# Minibinder mutations against an HphA C-terminal domain-containing protein

The starting design was a 66-residue minibinder with two strands and two helices, set against an HphA C-terminal domain-containing protein from Morganellaceae.

Target: MGIENQYIDIGQVPNAEVYFGEWAQKKPDKSDITHTVFYLGKDVTTNMPKNGTATYTVKGLSQYNGSNLLSGELVADFDSQKLNGSLSNSSLNIGIDANINNDAGFSGKATANGSVNGTTDGKFYGDAASSLAGIAKFDSDRNKDTAFGGNKQ

Starting design: MFRRYRIVFDSEEAYARFMAEFQRYLEEVKRRGGPESSEEWARIFRDFLRNASDYGATAVLEEEER

Computed backbone of the complex, before any changes:
């Protein structure tokens, strides 16, 4: 009984077994210092594009309350091996500025509301990088930690 | 459309049990690394969603926002 605030929030990328989510260990109050974001998925990409660009429609979770889903776009430039873009809701904007790695991963910088600096990492999934998922972490403001994922347009 | 799930637990005990299993699995995935680990986790997590009641939980599917 008494299960108020005992839950985990998880998003699933459409048509893929690729997940991203958030929780807090002591209670599911994601303003807690144990606020944890995660991603995982099936079929890490083995045939990454070598050139061109791709735009991903993404959604994100950060202190999700039922109505504050983040939405945005990330652009992968496979010539320069960069992943850039942002996702936002009415109160939070997460900017991503990452490098695409040889193992179908990406890693780099994240920014919250243009002023809080953090890091991002993630992976591409599916045939020719059809999907991605990742996280953004802000050691100085864990409330803004974000999990995200989406599909190539 | 993105699908979103909230996993609601019947008790603090059920939540603690699930989180202990989840943390143990994450440690295993990290130790082994590689694509096999991601596939195993995706399968296990899918099974949790499908069989949430076995863990004292209910997986609630929520509508996506556009």
């Amino acid at each position: 009984m008494g299960i108020e605030n005992q839950y985990i929030d998880i998003g699933q990328v459409p048509n893929a077994e690729v997940y991203f989510g958030e929780w807090a260990q002591k209670k599911p109050d994601k303003s807690d210092i144990t606020h944890t974001v995660f991603y995982l998925g099936k079929d890490v990409t083995t045939n990454m594009p070598k050139n061109g660009t791709a735009t991903y429609t993404v959604k994100g979770l950060s202190q999700y309350n039922g109505s504050n889903l983040l939405s945005g776009e990330l652009v992968a430039d496979f010539d320069s091996q960069k992943l850039n873009g942002s996702l936002s809701n009415s109160s939070l904007n997460i900017g991503i500025d990452a490098n695409i790695n040889n193992d179908a991963g990406f890693s780099g910088k994240a920014t919250a509301n243009g002023s809080v600096n953090g890091t991002t990492d993630g992976k591409f999934y599916g045939d020719a990088a059809s999907s991605l998922a990742g996280i953004a972490k802000f050691d100085s403001d864990r409330n803004k930690d974000t999990a995200f994922g989406g599909n190539k347009q | 459309m993105f699908r979103r799930y909230r996993i609601v637990f019947d008790s603090e005990e059920a939540y603690a049990r699930f989180m202990a299993e989840f943390q143990r699995y994450l440690e295993e995935v990290k130790r082994r690394g590689g694509p096999e680990s991601s596939e195993e986790w995706a399968r296990i997590f899918r099974d949790f969603l499908r069989n949430a009641s076995d863990y004292g939980a209910t997986a609630v599917l929520e509508e996506e926002e556009r």

The binder's first strand paired backbone to backbone with target Q6, I8, I10 and Q12. Its first helix lay over target I8, W23 and F38, and its second over target Y19 and L40. All structures and changes in binding described here were computed, with none measured.

## Round 1: I7→T and S11→N

Binder I7 paired with target I8 and packed against I10, while loop residue S11 grazed target I3. Predicted binding was reduced, and the starting design stood. The variant could not be placed reliably, perhaps because threonine made a greasy contact polar.

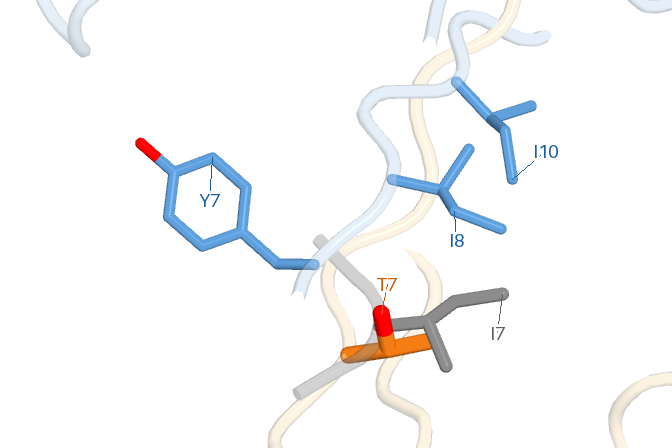
I7→T laid onto the earlier pose near target Y7, I8 and I10, with the old side chain gray, the new orange and target residues blue. The close-ups each come from a single predicted structure, whose polar contacts are dashed; the text goes by what most predictions agree on, which may be fewer bonds.

## Round 2: S11→T and S38→H

Binder S11 brushed target I3, and S38, in the second helix, brushed target G41 and V44. A predicted gain made this the running best. T11 stayed peripheral, but H38 packed on target V44 and hydrogen-bonded to Y125, so its longer reach probably helped.

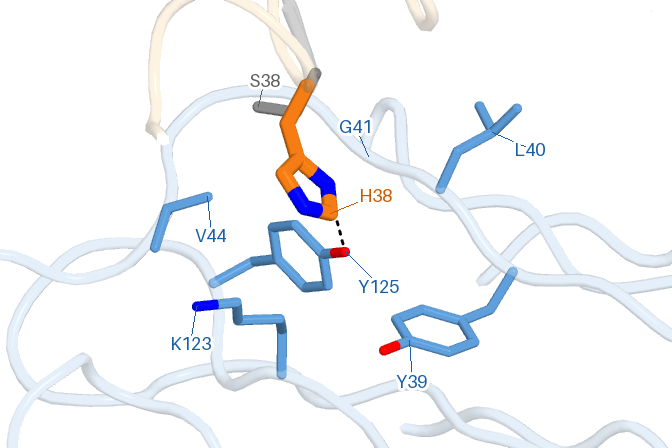
S38→H near target V44, K123 and Y125.

## Round 3: R6→I and T11→F

Binder R6, in the first strand, lay against target Y7, and T11 skimmed target I3 and Q6. The predicted loss was large, and both were dropped. With no dependable pose, the cause is uncertain, though isoleucine cannot form the salt bridge to target D9 seen at the start.

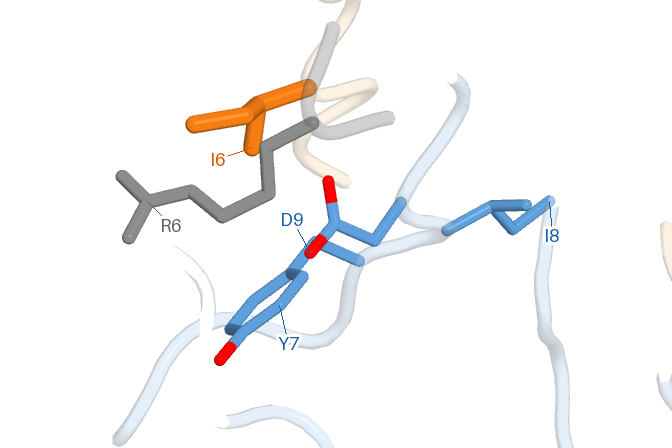
R6→I near target Y7, I8 and D9.

## Round 4: R4→F, Y15→F and M19→V

Binder R4 formed a salt bridge with target D9 and bonded to the G66 backbone. In the first helix, Y15 touched target Q6 and Q25, and M19 touched W23. Predicted binding improved greatly, giving a new running best. F4 settled among target G11, F20, K59, L61 and L69, F15 spread across N5 to I8, W23 and Q25, and V19 kept W23. Burying more nonpolar surface likely helped, though no mutation was tested alone.

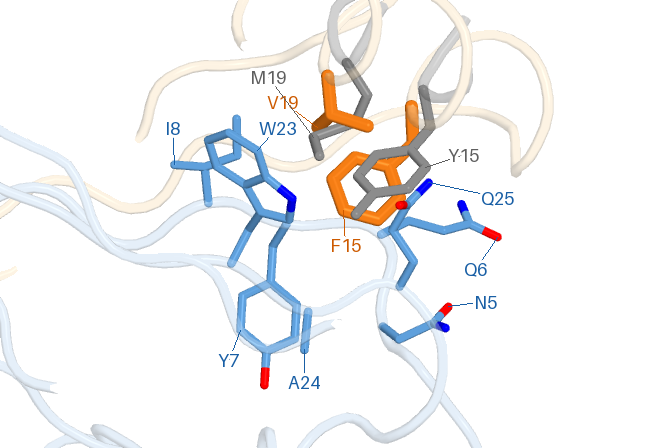
Y15→F and M19→V near target Q6, I8, W23 and Q25.

## Round 5: F45→S and R46→K

In the second helix, binder F45 covered target I10, Y19, F38 and L40, and R46 paired with target E17. Predicted affinity was lower, so neither was kept. Serine left the hydrophobic patch and lysine lost the salt bridge; either could explain it.

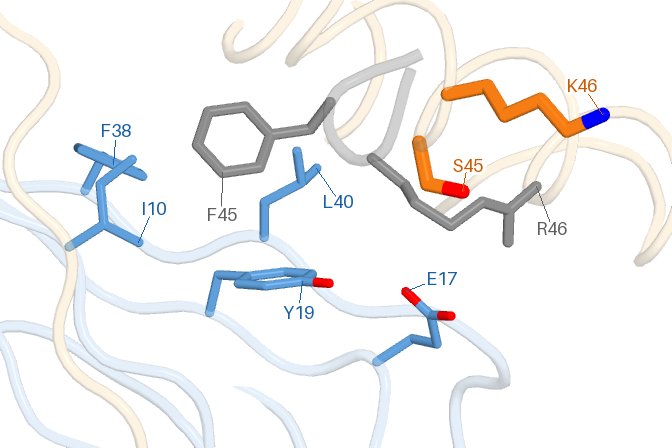
F45→S and R46→K near target I10, E17, Y19 and L40.

## Round 6: I7→V and F15→A

Binder I7 packed on target I8 and I10, and F15 spanned target N5 to I8, W23 and Q25. The pair was predicted to impair binding and was discarded. V7 retained only its backbone pairing and A15 only target Q6, suggesting that the smaller side chains buried too little.

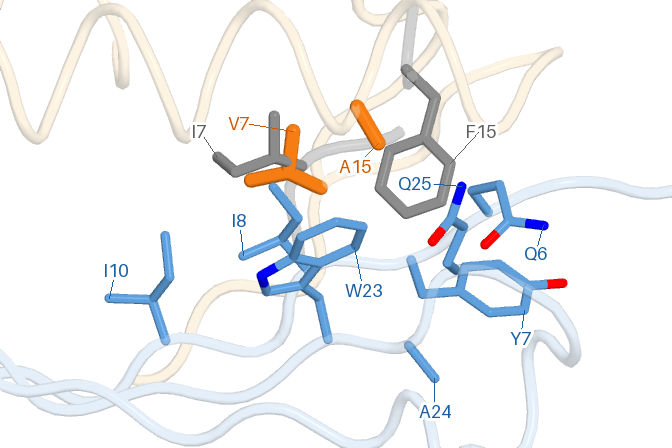
F15→A and I7→V near target Q6, I8, I10 and W23.

## Round 7: A16→E, F22→W and F45→W

Binder A16 grazed target Q25, F22 in the first helix met target W23, F38 and L40, and F45 covered its hydrophobic patch. A predicted loss left the running best in place. E16 and W45 kept their partners, but W22 lost target F38, and binder F9 loosened from target Q6. The bulkier rings may have shifted the fit.

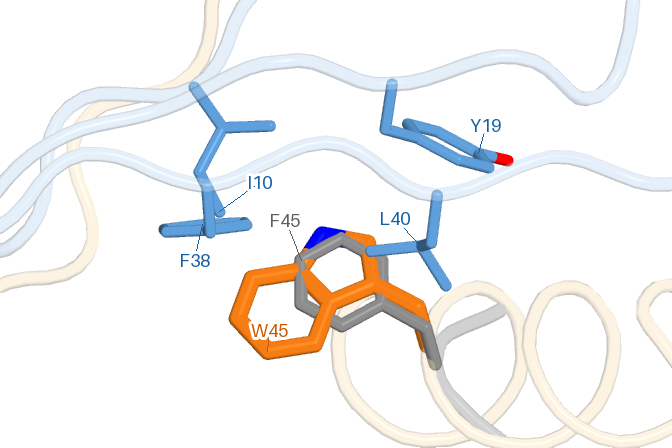
F45→W near target I10, Y19, F38 and L40.

## Round 8: F2→I and F45→I

Binder F2 sat in a pocket including target V13, P14, F20, V58, K59 and G149, while F45 lay over target I10, Y19, F38 and L40. Predicted binding was reduced, and the variant was set aside. I2 reached less of the pocket and I45 lost target F38 and L40, so isoleucine seemed a poor fit at one or both sites.

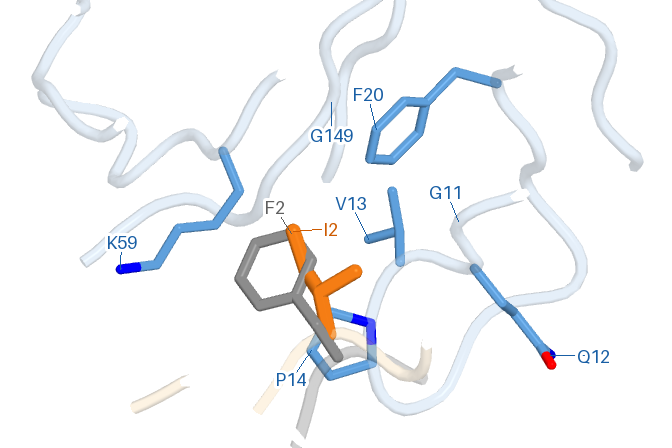
F2→I near target V13, P14, F20 and K59.

## Round 9: R6→Y and F9→K

Binder R6 touched target Y7 and formed a salt bridge with D9; F9 paired with target Q6 and packed on I8. The mutations were predicted to be very harmful and were rejected. No reliable pose emerged, plausibly because they removed a charge pair and put a charge beside a nonpolar surface.

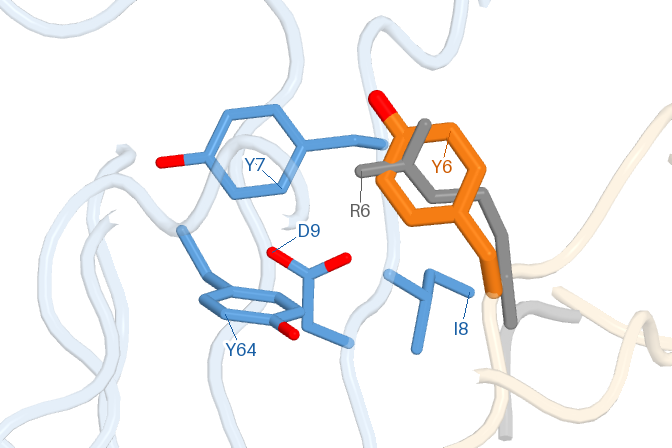
R6→Y near target Y7, D9 and Y64.

## Round 10: D10→K and F15→Y

Binder D10, in a loop, brushed target Q6, and F15 lay between the target's edge strand and W23. Predicted affinity fell, and the running best stayed. K10 made no lasting contact. Y15 bonded to the target A24 backbone but lost N5 and W23, so the hydroxyl may have pulled the ring from a better seat.

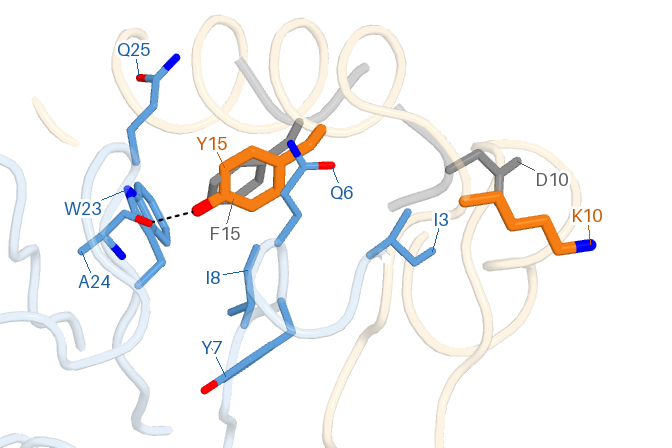
F15→Y and D10→K near target Q6, W23 and A24.

## Round 11: Q23→R and E62→V

Binder Q23, in the first helix, rested on target W23, and E62, in the second strand, sat near the like-charged target D9. Predicted binding was improved, and this became the running best. R23 only skimmed the target, whereas V62 packed on target Y64. Relief of charge repulsion is a plausible reason.

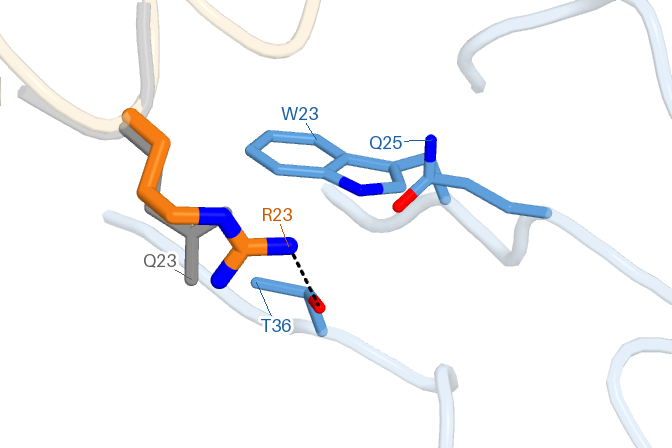
Q23→R near target W23, Q25 and T36.

## Round 12: R3→I and V19→A

Binder R3 paired by its backbone with target Q12, and V19 touched target W23. The result was a predicted loss, and neither was retained. Both contacts survived, so they offer little explanation.

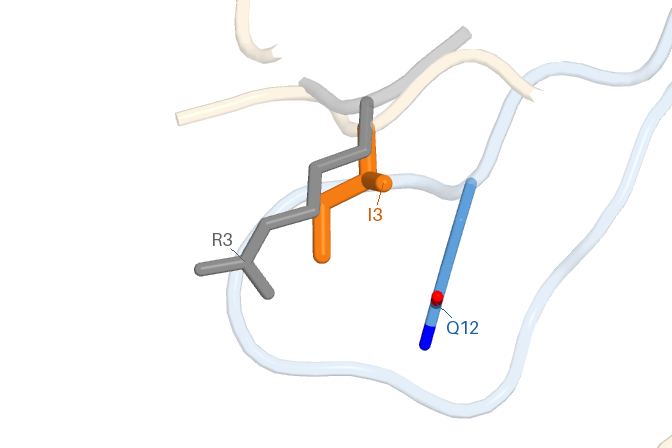
R3→I near target Q12.

## Round 13: F9→K, E39→S and L49→S

Binder F9 held target Q6 and I8. In the second helix, E39 formed a salt bridge with target K42, and L49 packed on target Y19. Predicted affinity was much lower, and all were dropped. S39 found hydrogen bonds to target G41 and D43, but K9 lost its strand pairing and S49 left Y19, probably the greater costs.

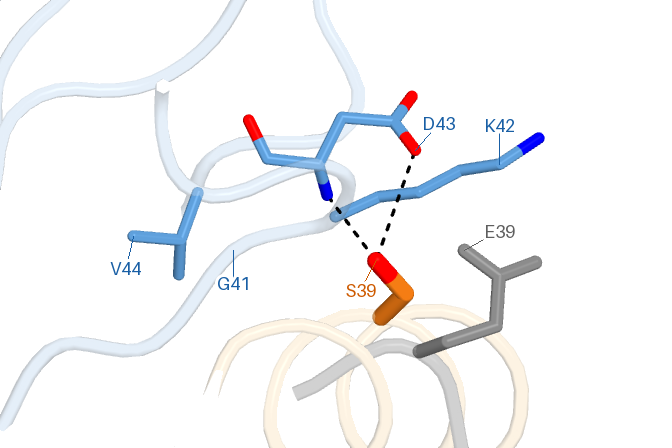
E39→S near target G41, K42 and D43.

## Round 14: F15→S, V29→F and W41→T

Binder F15 filled its broad site, V29 at the first helix's end had no stable partner, and W41 in the second helix touched target L40. The set was predicted to impair binding and was not kept. F29 grazed target Y39 and T41 kept L40. S15 held only target Q6 while binder F9 came unpaired, again suggesting that the ring supported this region.

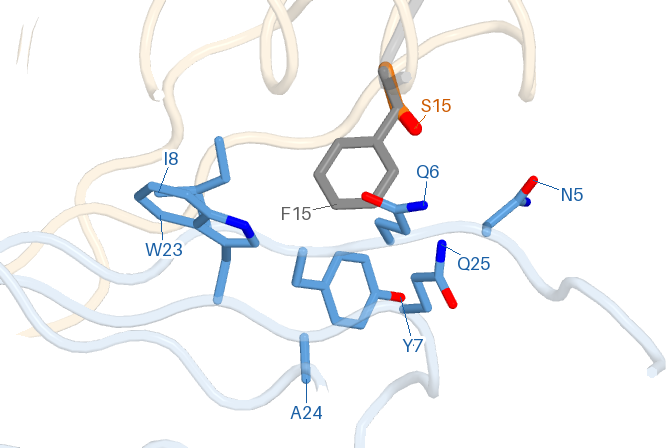
F15→S near target Q6, I8, W23 and Q25.

## Round 15: F2→L and L26→F

Binder F2 occupied its pocket, and L26, in the first helix, packed on target W23 and F38. A large predicted loss left the running best unchanged. F26 traded target W23 for Y39. L2 withdrew from much of the pocket and binder F4 lost target F20 and K59, hinting that the two rings work together.

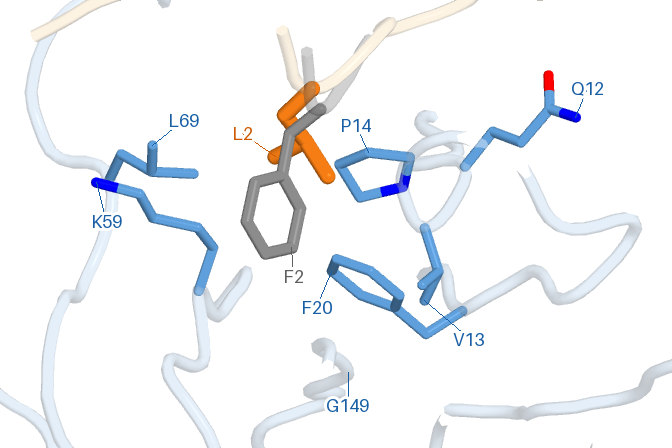
F2→L near target P14, F20, K59 and L69.

## Round 16: Y5→R, R6→E and K30→M

Binder Y5 paired with target I10, R6 engaged target Y7, D9 and Y64, and K30, in the first helix, sat near target K137. Predicted binding was sharply reduced, and the variant was discarded. Its pose was uncertain, though E6 would be expected to repel target D9.

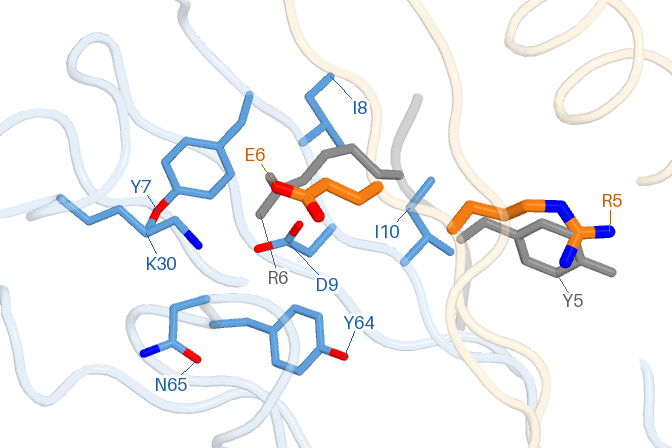
R6→E and Y5→R near target Y7, D9, I10 and Y64.

## Round 17: V19→F, H38→F and W41→L

Binder V19 touched target W23, H38 touched target V44 and K123, and W41 touched target L40. The combination was predicted to be very harmful and was dropped. All kept their partners, leaving the loss largely unexplained, although phenylalanine cannot make histidine's earlier bond to target Y125.

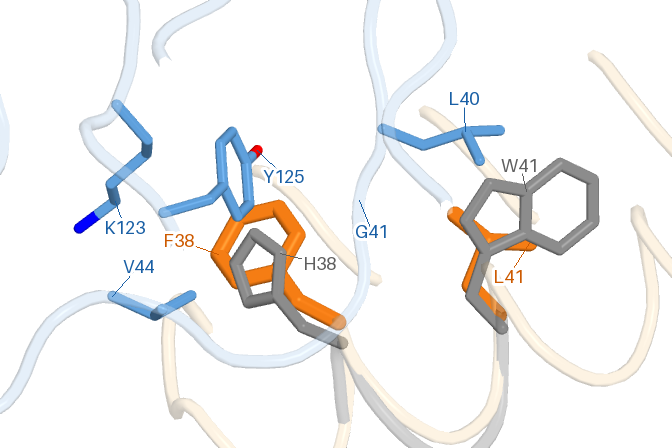
H38→F and W41→L near target L40, V44, K123 and Y125.

## Round 18: E39→A, W41→A and E63→A

Binder E39 paired with target K42 but lay near D43, W41 rested on target L40, and E63, in the second strand, contacted target Y64 and L69. Predicted affinity was higher, making this the running best. A39 still touched target K42, while A41 and A63 made only glancing contact. The contacts do not explain the gain, though easing repulsion from target D43 may have contributed.

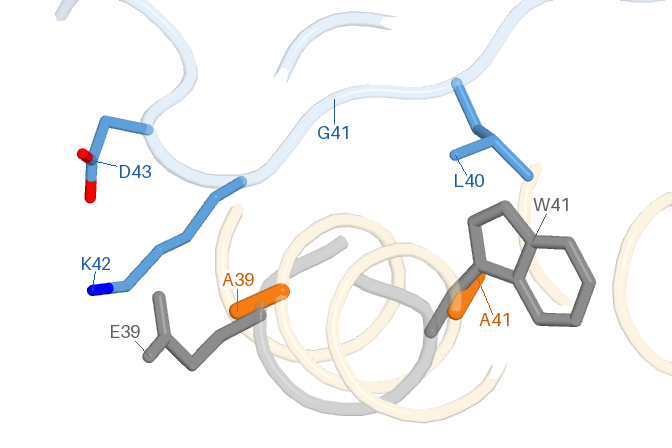
E39→A and W41→A near target L40, K42 and D43.

## Round 19: A16→E, F45→P and F48→L

Binder A16 and second-helix F48 had no stable partners, while F45 covered the patch around target Y19 and L40. The mutations were predicted to be helpful and were carried forward. E16 hydrogen-bonded to target Q25, P45 kept Y19 and L40, and L48 grazed I10. Proline often disrupts helices, but may have let this one reseat; its own contribution is unknown.

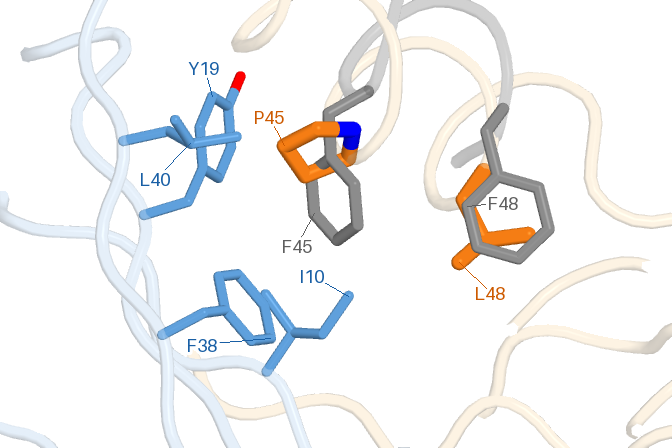
F45→P and F48→L near target I10, Y19, F38 and L40.

## The resulting design

The round 19 design was the best overall, with a confidently modelled interface and predicted binding far better than at the start.

Final design: MFRFYRIVFDTEEAFERFVAEFRRYLEEVKRRGGPESHAEAARIPRDLLRNASDYGATAVLVAEER

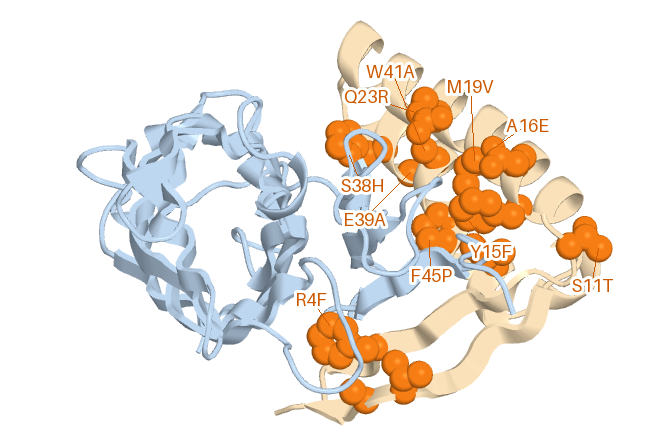
The whole final complex, with the target pale blue, the binder pale orange and side chains that differ from the start as orange spheres.

## What this target wants

The predictions favor a binder strand paired along target Q6 to Q12, with phenylalanine at binder positions 2 and 4 around target F20 and K59. They also favor binder R6 opposite target D9, and hydrophobic I7 and F9 beside target I8 and I10. Every variant replacing R6 lost a dependable pose.

In the binder's first helix, the predictions favor F15 over alanine, serine or tyrosine, with V19, F22 and L26 covering target W23 and F38. In the second, they favor H38 near target Y125, R46 against target E17, L49 on target Y19, and alanines at 39 and 41. At binder 45, proline accompanied a predicted gain, whereas serine, isoleucine and tryptophan accompanied losses.

The predictions argue against shrinking the binder's rings at 2 and 15, making its positions 7 and 9 polar, or placing acids near target D9. Since every round combined mutations, each preference remains an inference.